Fitting a minibinder to an Agaricomycetes NAD(P)-binding protein

The chemical problem at this site was how to cover greasy side chains without stranding the charges and backbone groups beside them, which need partners once water is displaced. The target, an NAD(P)-binding protein from Agaricomycetes, presented that mixture across several loops and helices. Every structure and binding effect here was computed, not measured.

The target sequence, possibly one domain of the protein: MPSYVVTGTNRGLGFEFVKQLSSKPENIVFATVRNPAASKDLFALQTNRKNVHVLEADLTKPTSWKDAAIAVTKVTGGTLDVLINNAAGLALPGPAIDAYGEGQEAKVTSDYVDSFQINVIGTIHATNAFLPLILTASKTNKNFTPKVITLNTGATDVKFFPKTGLETVGPYIVAKAALAAVTAQYASTHYLDNVIFLTISPAFANNNIESASKEGLKEFEKIIAGFKRAAPHWDGVPITVEESISSMLTVFDKLTKEQSGAFISHKGNQEWL

The starting 76-residue minibinder: GEDLGKTPEEIEKELEEFLKNEVSEDLFDILFEDVPDFDIDSEDARMDFLDKYFDGDLKALKQHVALLEVADALSN

Here is the predicted structure of the unmutated complex.
Amino acid sequence: MPSYVVTGTNRGLGFEFVKQLSSKPENIVFATVRNPAASKDLFALQTNRKNVHVLEADLTKPTSWKDAAIAVTKVTGGTLDVLINNAAGLALPGPAIDAYGEGQEAKVTSDYVDSFQINVIGTIHATNAFLPLILTASKTNKNFTPKVITLNTGATDVKFFPKTGLETVGPYIVAKAALAAVTAQYASTHYLDNVIFLTISPAFANNNIESASKEGLKEFEKIIAGFKRAAPHWDGVPITVEESISSMLTVFDKLTKEQSGAFISHKGNQEWL
Amino acid sequence: GEDLGKTPEEIEKELEEFLKNEVSEDLFDILFEDVPDFDIDSEDARMDFLDKYFDGDLKALKQHVALLEVADALSN
């Protein structure tokens, strides 16, 4: 019975991961949220699906991940087959990297440090809390290779990103680039263990772009134009959340140990769009 | 900053329309994370929020929301 932890599941990609994974009754799906009381759609799903377990955990609260791992242990007996690190902190909007202005040195520091703390350090805490369960599964499940999957963005690819012209999410992109190195470090540390550590990009998934503000729609037009410039063969149409998750789950099912430490797209390659 | 050529009443009306009609429910929770008892139906609450966090600059608020929408799309 495959067991999954998906982090950050109250909406968007994380919710869709839970929905698709739990549609198979043989799967055991643990869904983490920061605030269970605010997660109505997830609890509605749980009412109809007994294989969904909702846990409270927060990237800013390291001990919350230890408590979540204890909760998983009580259900599985001490194993975990797949960890999907989907939870992320948003970079709060700020100036372009060189446009903070006079006297704003503390704001530069806090924007970049805070994004790093939440996205990089927070993910390390979550991974370390579940890793003993992953490693136990690798030693007991000879017909399955446990996986730690960490969501990222192709926007961190230095051969792709500059042509996009994207200027205002620097703290987030820098943190996500560092997070890819974290995956490589886990893969290196566990090179001799039967565990796969993967960084994956979900492409540009449409999570309700049509309900964006007028200013947001203008920003999305700029992003699409930039991505088309950086990926000339892309048709300019964001994929659906459902398609993104379905594609990524297909990639996960085909992973081999030789791919541990890789950074690949929802297609299983380095074509981000 | 300030919205040039707009009265306080025009700014208040535009702010109410923006928050109620152009900010998605998902982003509402993110935007008001530091104001857990925010009353969207209170003119005083809306204007106090704009003044405290955006120095009364409605354009800055709109740009902030646009960048949240981008960050949310890229992080999910």

All mutations were in the binder, and each mutant was built on and compared with the best design so far, which I'll call the template.

Leu74Val shortened a residue in the binder's fourth helix that rested on target Val169. What it did, basically, was reduce predicted binding. No reliable pose emerged, but valine may have lacked the reach, and its beta branch suits helices less well.

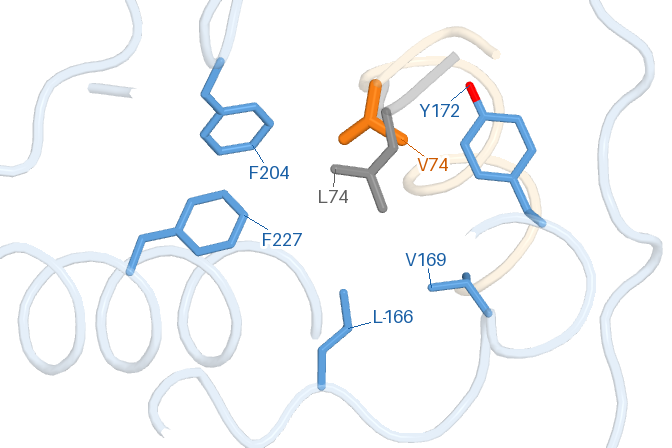
Leu74Val overlaid on the template's pose, with the old side chain gray, the new one orange, and target Leu166, Val169, Tyr172, Phe204 and Phe227 blue. Dashes in these pictures mark polar contacts in a single prediction; the discussion ignores those that don't recur across predictions.

Phe18Thr/Ala71Ile changed a first-helix residue touching target Ser213 and a fourth-helix residue touching target Leu90. This mutant's predicted grip was looser than before, and its placement was uncertain. Either losing the ring or crowding the alanine's spot could have been responsible.

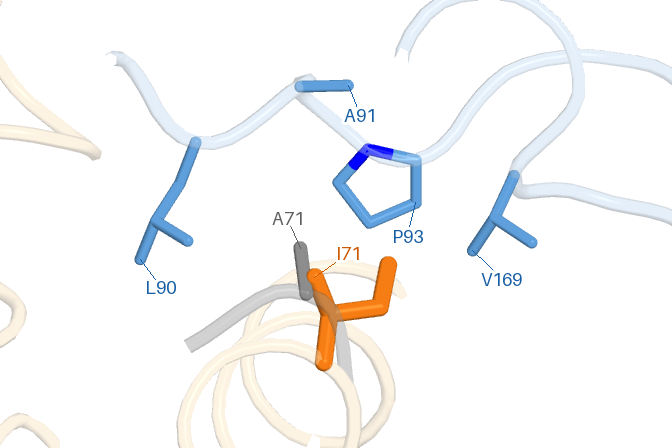
Ala71Ile beside target Leu90, Ala91, Pro93 and Val169.

Phe18Ser/Leu74His put polar groups where the binder had met target Ser213 and Val169, respectively. Grafting the pair onto the template loosened its modelled grip and left no dependable pose. Histidine plausibly suited the greasy valine poorly, though its effect wasn't isolated.

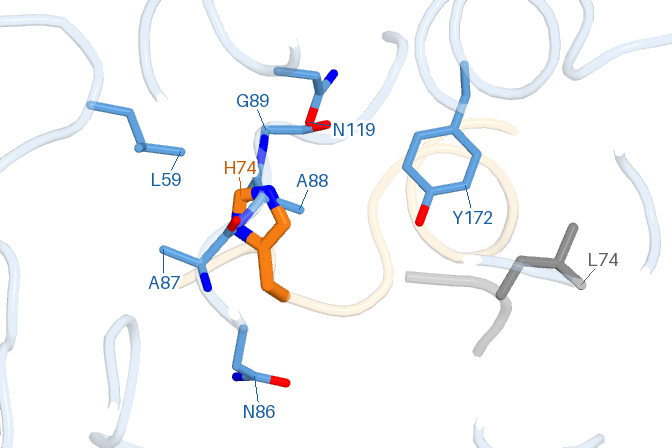
Leu74His overlaid on the template's pose, with target residues including Asn86, Ala88 and Tyr172.

Glu22Arg/Leu68Ile reversed a first-helix charge and moved a branch point in the fourth helix. Glu22 had touched target Ser213 and hydrogen-bonded to the backbone of target Lys214, while Leu68 lay against target Pro93. Predicted target engagement was reduced. Without a trustworthy pose, a lost hydrogen bond was only one possible cause.

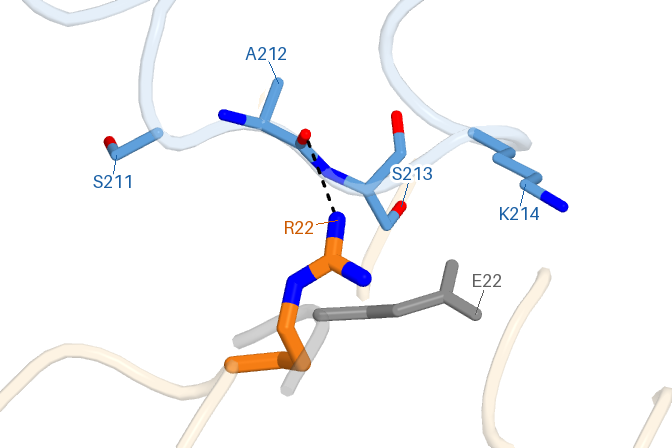
Glu22Arg near target Ser211, Ala212, Ser213 and Lys214.

Ser75Met lengthened a residue at the end of the fourth helix, against target Leu90 and Tyr172. Per the model, binding moved neither up nor down to speak of. Methionine kept both neighbors and reached target Ala88, but the extra contact apparently bought little, so serine stayed.

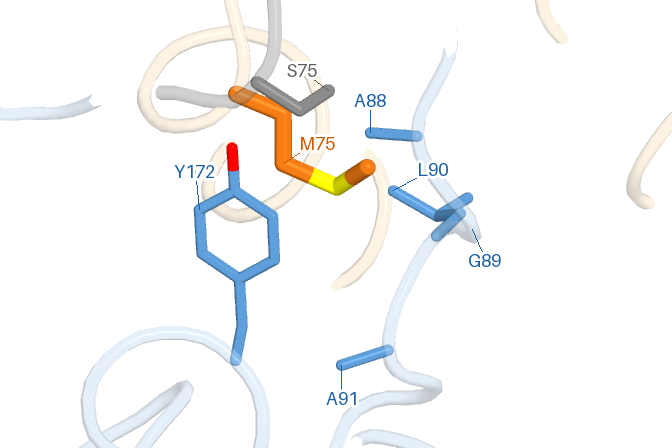
Ser75Met with target Ala88, Leu90 and Tyr172.

Asp37Asn removed a charge from a binder loop that had no steady contact with the target. Its effect on predicted binding was favorable, and this mutant became the template. Asn37 made no steady contact either, although binder Leu74 now also touched target Leu166. The local contacts didn't explain the gain.

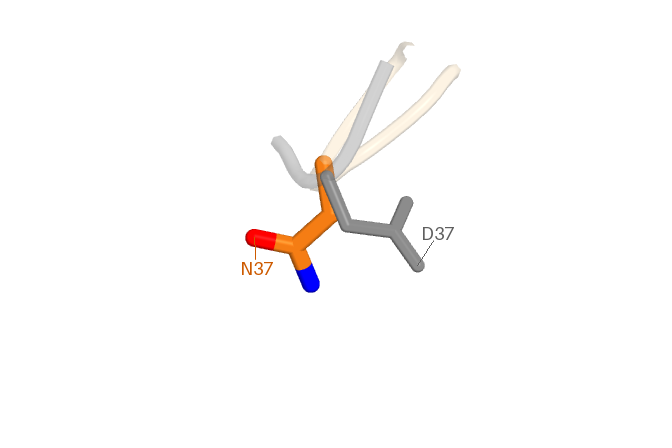
Asp37Asn, with no target residue near enough to draw.

Glu22Arg/Glu69Asp altered both glutamates around target Ser213. Glu22 had bonded to the target's Lys214 backbone. Glu69, in the fourth helix, had touched target Ala212 and Phe220 and hydrogen-bonded to Ser213 through both that residue's backbone and its side chain. What the pair did was cut predicted binding sharply. No convincing pose remained, perhaps because hydrogen bonds demand precise distances and two neighboring anchors were disturbed together.

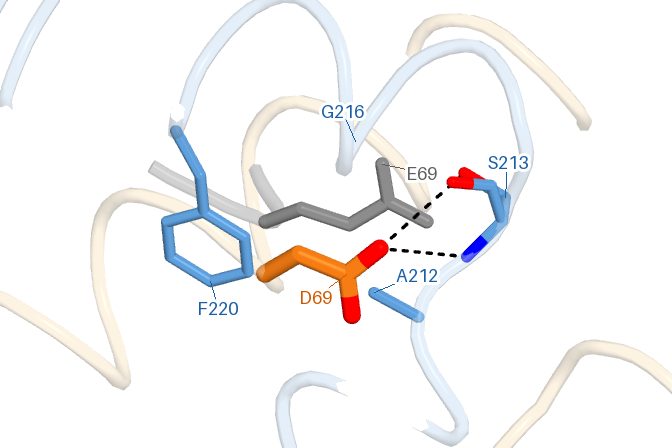
Glu69Asp near target Ala212, Ser213, Gly216 and Phe220.

Glu22Tyr/Ser75Ile placed a ring at the contact with target Ser213 and Lys214, and a branched side chain where serine met target Tyr172. The mutant's computed grip was far looser, with no settled pose. Losing the glutamate while adding rigid bulk might explain it, but the two effects couldn't be separated.

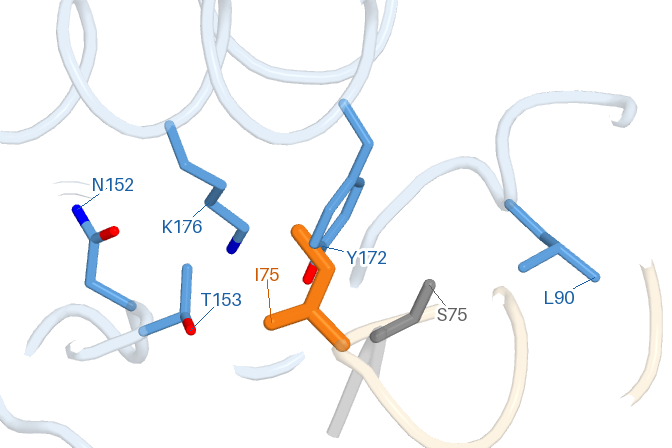
Ser75Ile overlaid on the template's pose, with target residues including Leu90, Tyr172 and Lys176.

Glu22Asp kept the charge but shortened the side chain that reached the target's Lys214 backbone. Putting it into the template loosened the predicted grip. The pose was unresolved, but the result suggested that negative charge alone was insufficient and reach mattered.

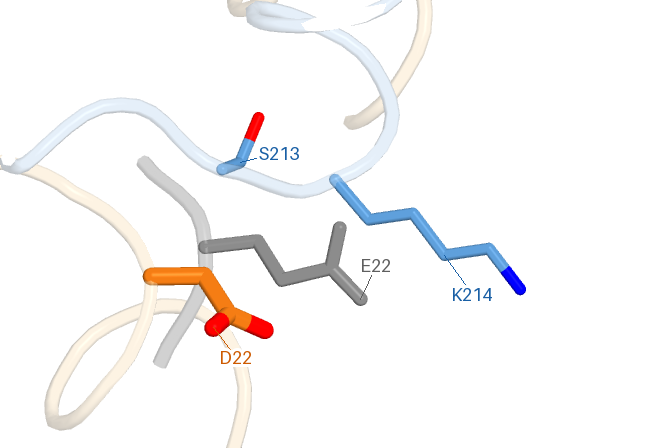
Glu22Asp beside target Ser213 and Lys214.

Glu22Lys offered a long, positive side chain at that same contact with target Ser213 and Lys214. Modelled engagement fell, again without a reliable pose. Lysine cannot accept a backbone hydrogen bond and might have repelled target Lys214. Taken with the aspartate result, this implied a need for both length and an acidic tip.

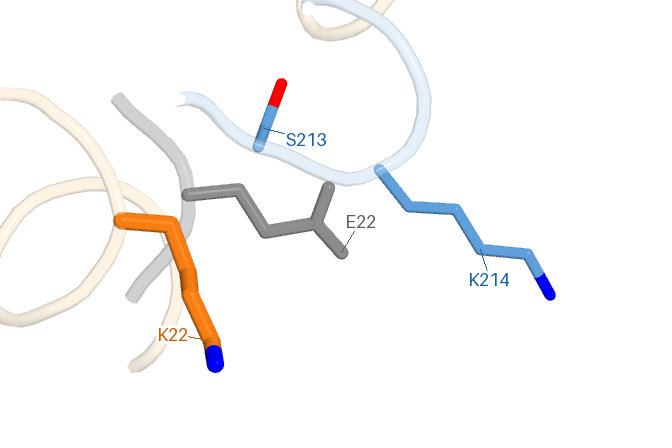
Glu22Lys beside target Ser213 and Lys214.

Phe18Leu/Glu69Gln replaced a ring that by now only grazed target Ser213 and neutralized the glutamate hydrogen-bonded to that serine. Per the model, binding moved downward, and the binder couldn't be placed with confidence. Glutamine swaps an acceptor oxygen for a donor group, which may have upset those bonds, though Leu18 could have contributed.

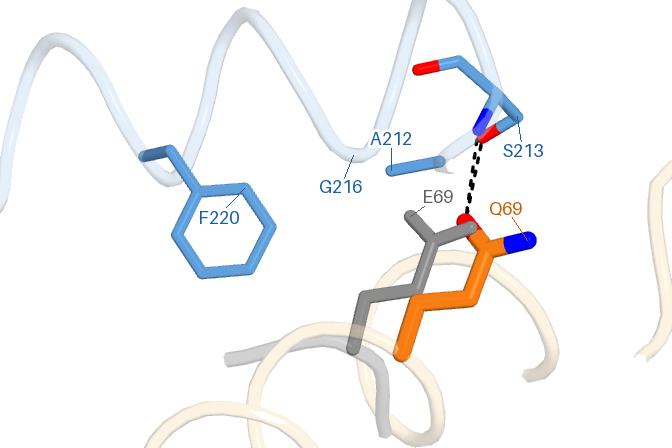
Glu69Gln near target Ala212, Ser213, Gly216 and Phe220.

Ala66Arg introduced a long cation where a fourth-helix methyl group sat against target Glu215. The predicted effect on binding was detrimental. There was no firm pose to inspect, but arginine's bulk may have outweighed any attraction to the glutamate.

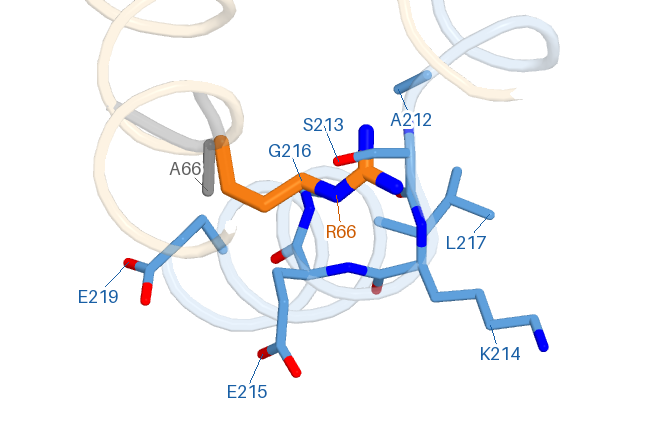
Ala66Arg overlaid on the template's pose, with target residues including Lys214, Glu215 and Glu219.

Val65Tyr enlarged a fourth-helix residue that had only brushed target Ser213. What it did, basically, was boost predicted binding a great deal, and it joined Asp37Asn in the template. Tyr65 settled against Ser213. Elsewhere, binder Gln63 gained a hydrogen bond to target Glu219, binder Leu67 touched that same glutamate, and binder Val70 reached target Phe220. The ring probably filled spare room and helped seat the whole helix.

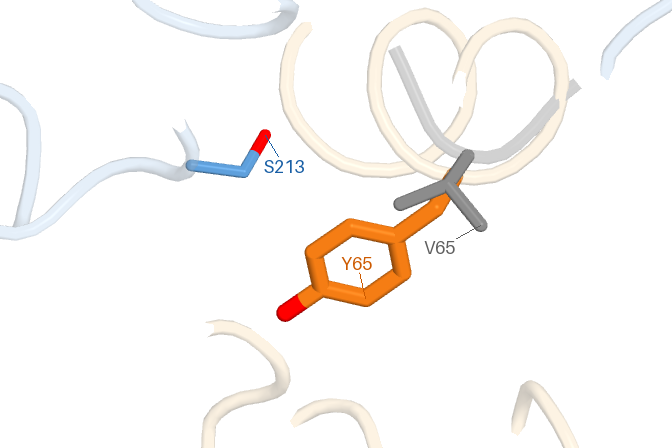
Val65Tyr beside target Ser213.

Ser75Thr added a methyl group to the residue touching target Tyr172. The mutant's expected grip was about as tight as before, so it wasn't kept. Thr75 also touched target Leu90, and binder Asn76 gained hydrogen bonds to target Tyr172 and the target's Asn86 backbone. Those bonds may merely have repaid the cost of displacing water.

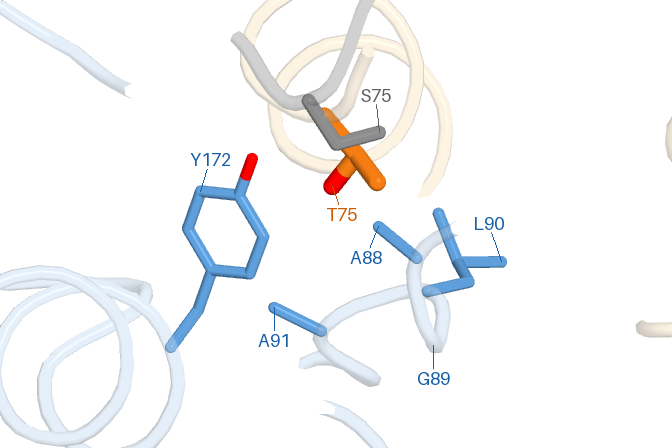
Ser75Thr with target Ala88, Leu90 and Tyr172.

His64Gln/Leu67Asn put amides at two fourth-helix positions resting on target Pro93, with Leu67 also touching target Glu219. Grafting them onto the template improved its predicted grip, and both were kept. Gln64 hydrogen-bonded to the Pro93 backbone, while Asn67 stayed against the proline and let go of Glu219. Binder Ile30, Leu68 and Asp72 picked up target Ala91, Leu92 and Leu90, respectively. A closer fit along that target loop seemed the likely reason, though neither mutation could be credited alone.

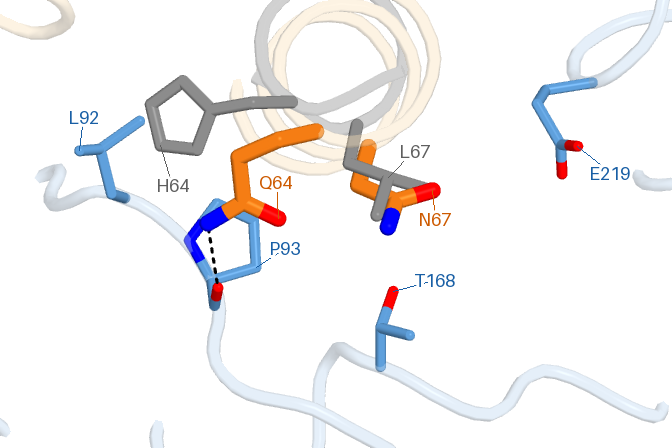
His64Gln/Leu67Asn with target Leu92, Pro93, Thr168 and Glu219.

The best design overall was Asp37Asn/His64Gln/Val65Tyr/Leu67Asn, predicted to bind far better than the start and with a confidently modelled interface.

Its sequence: GEDLGKTPEEIEKELEEFLKNEVSEDLFDILFEDVPNFDIDSEDARMDFLDKYFDGDLKALKQQYANLEVADALSN

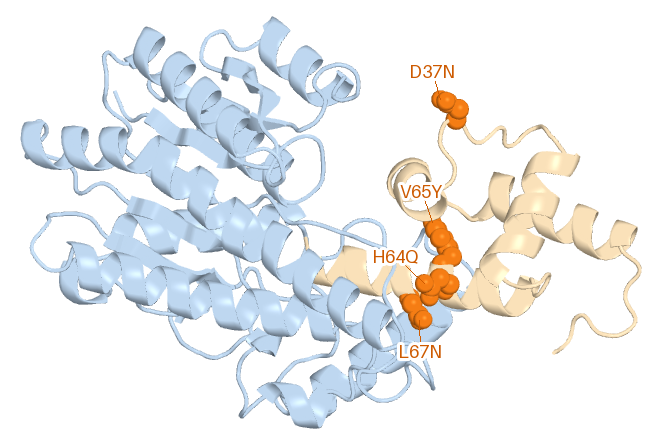
The whole final complex, with the target pale blue, the binder pale orange and the side chains that differ from the start as orange spheres.

For this target, the predictions favored a helix combining polar anchors with hydrophobic packing. Binder positions 22 and 69 did best as glutamates, bonding to target Lys214 and Ser213, although only position 22 was tested alone. They also favored tyrosine at 65 against target Ser213, and the Gln64/Asn67 pair at target Pro93. Leucine was preferred at 74, where it ended up among target Leu166, Val169, Phe204 and Phe227. Binder Asp72's salt bridge to target Arg11 and binder Gln63's bond to target Glu219 were present but never tested.

The predictions argued against shortening or reversing the charge of Glu22, shrinking Leu74 to valine, or putting arginine in place of the small Ala66. Binder position 75 tolerated methionine and threonine without benefit, whereas asparagine was favored at 37 despite making no steady contact, so extra contacts alone were a poor guide to predicted binding.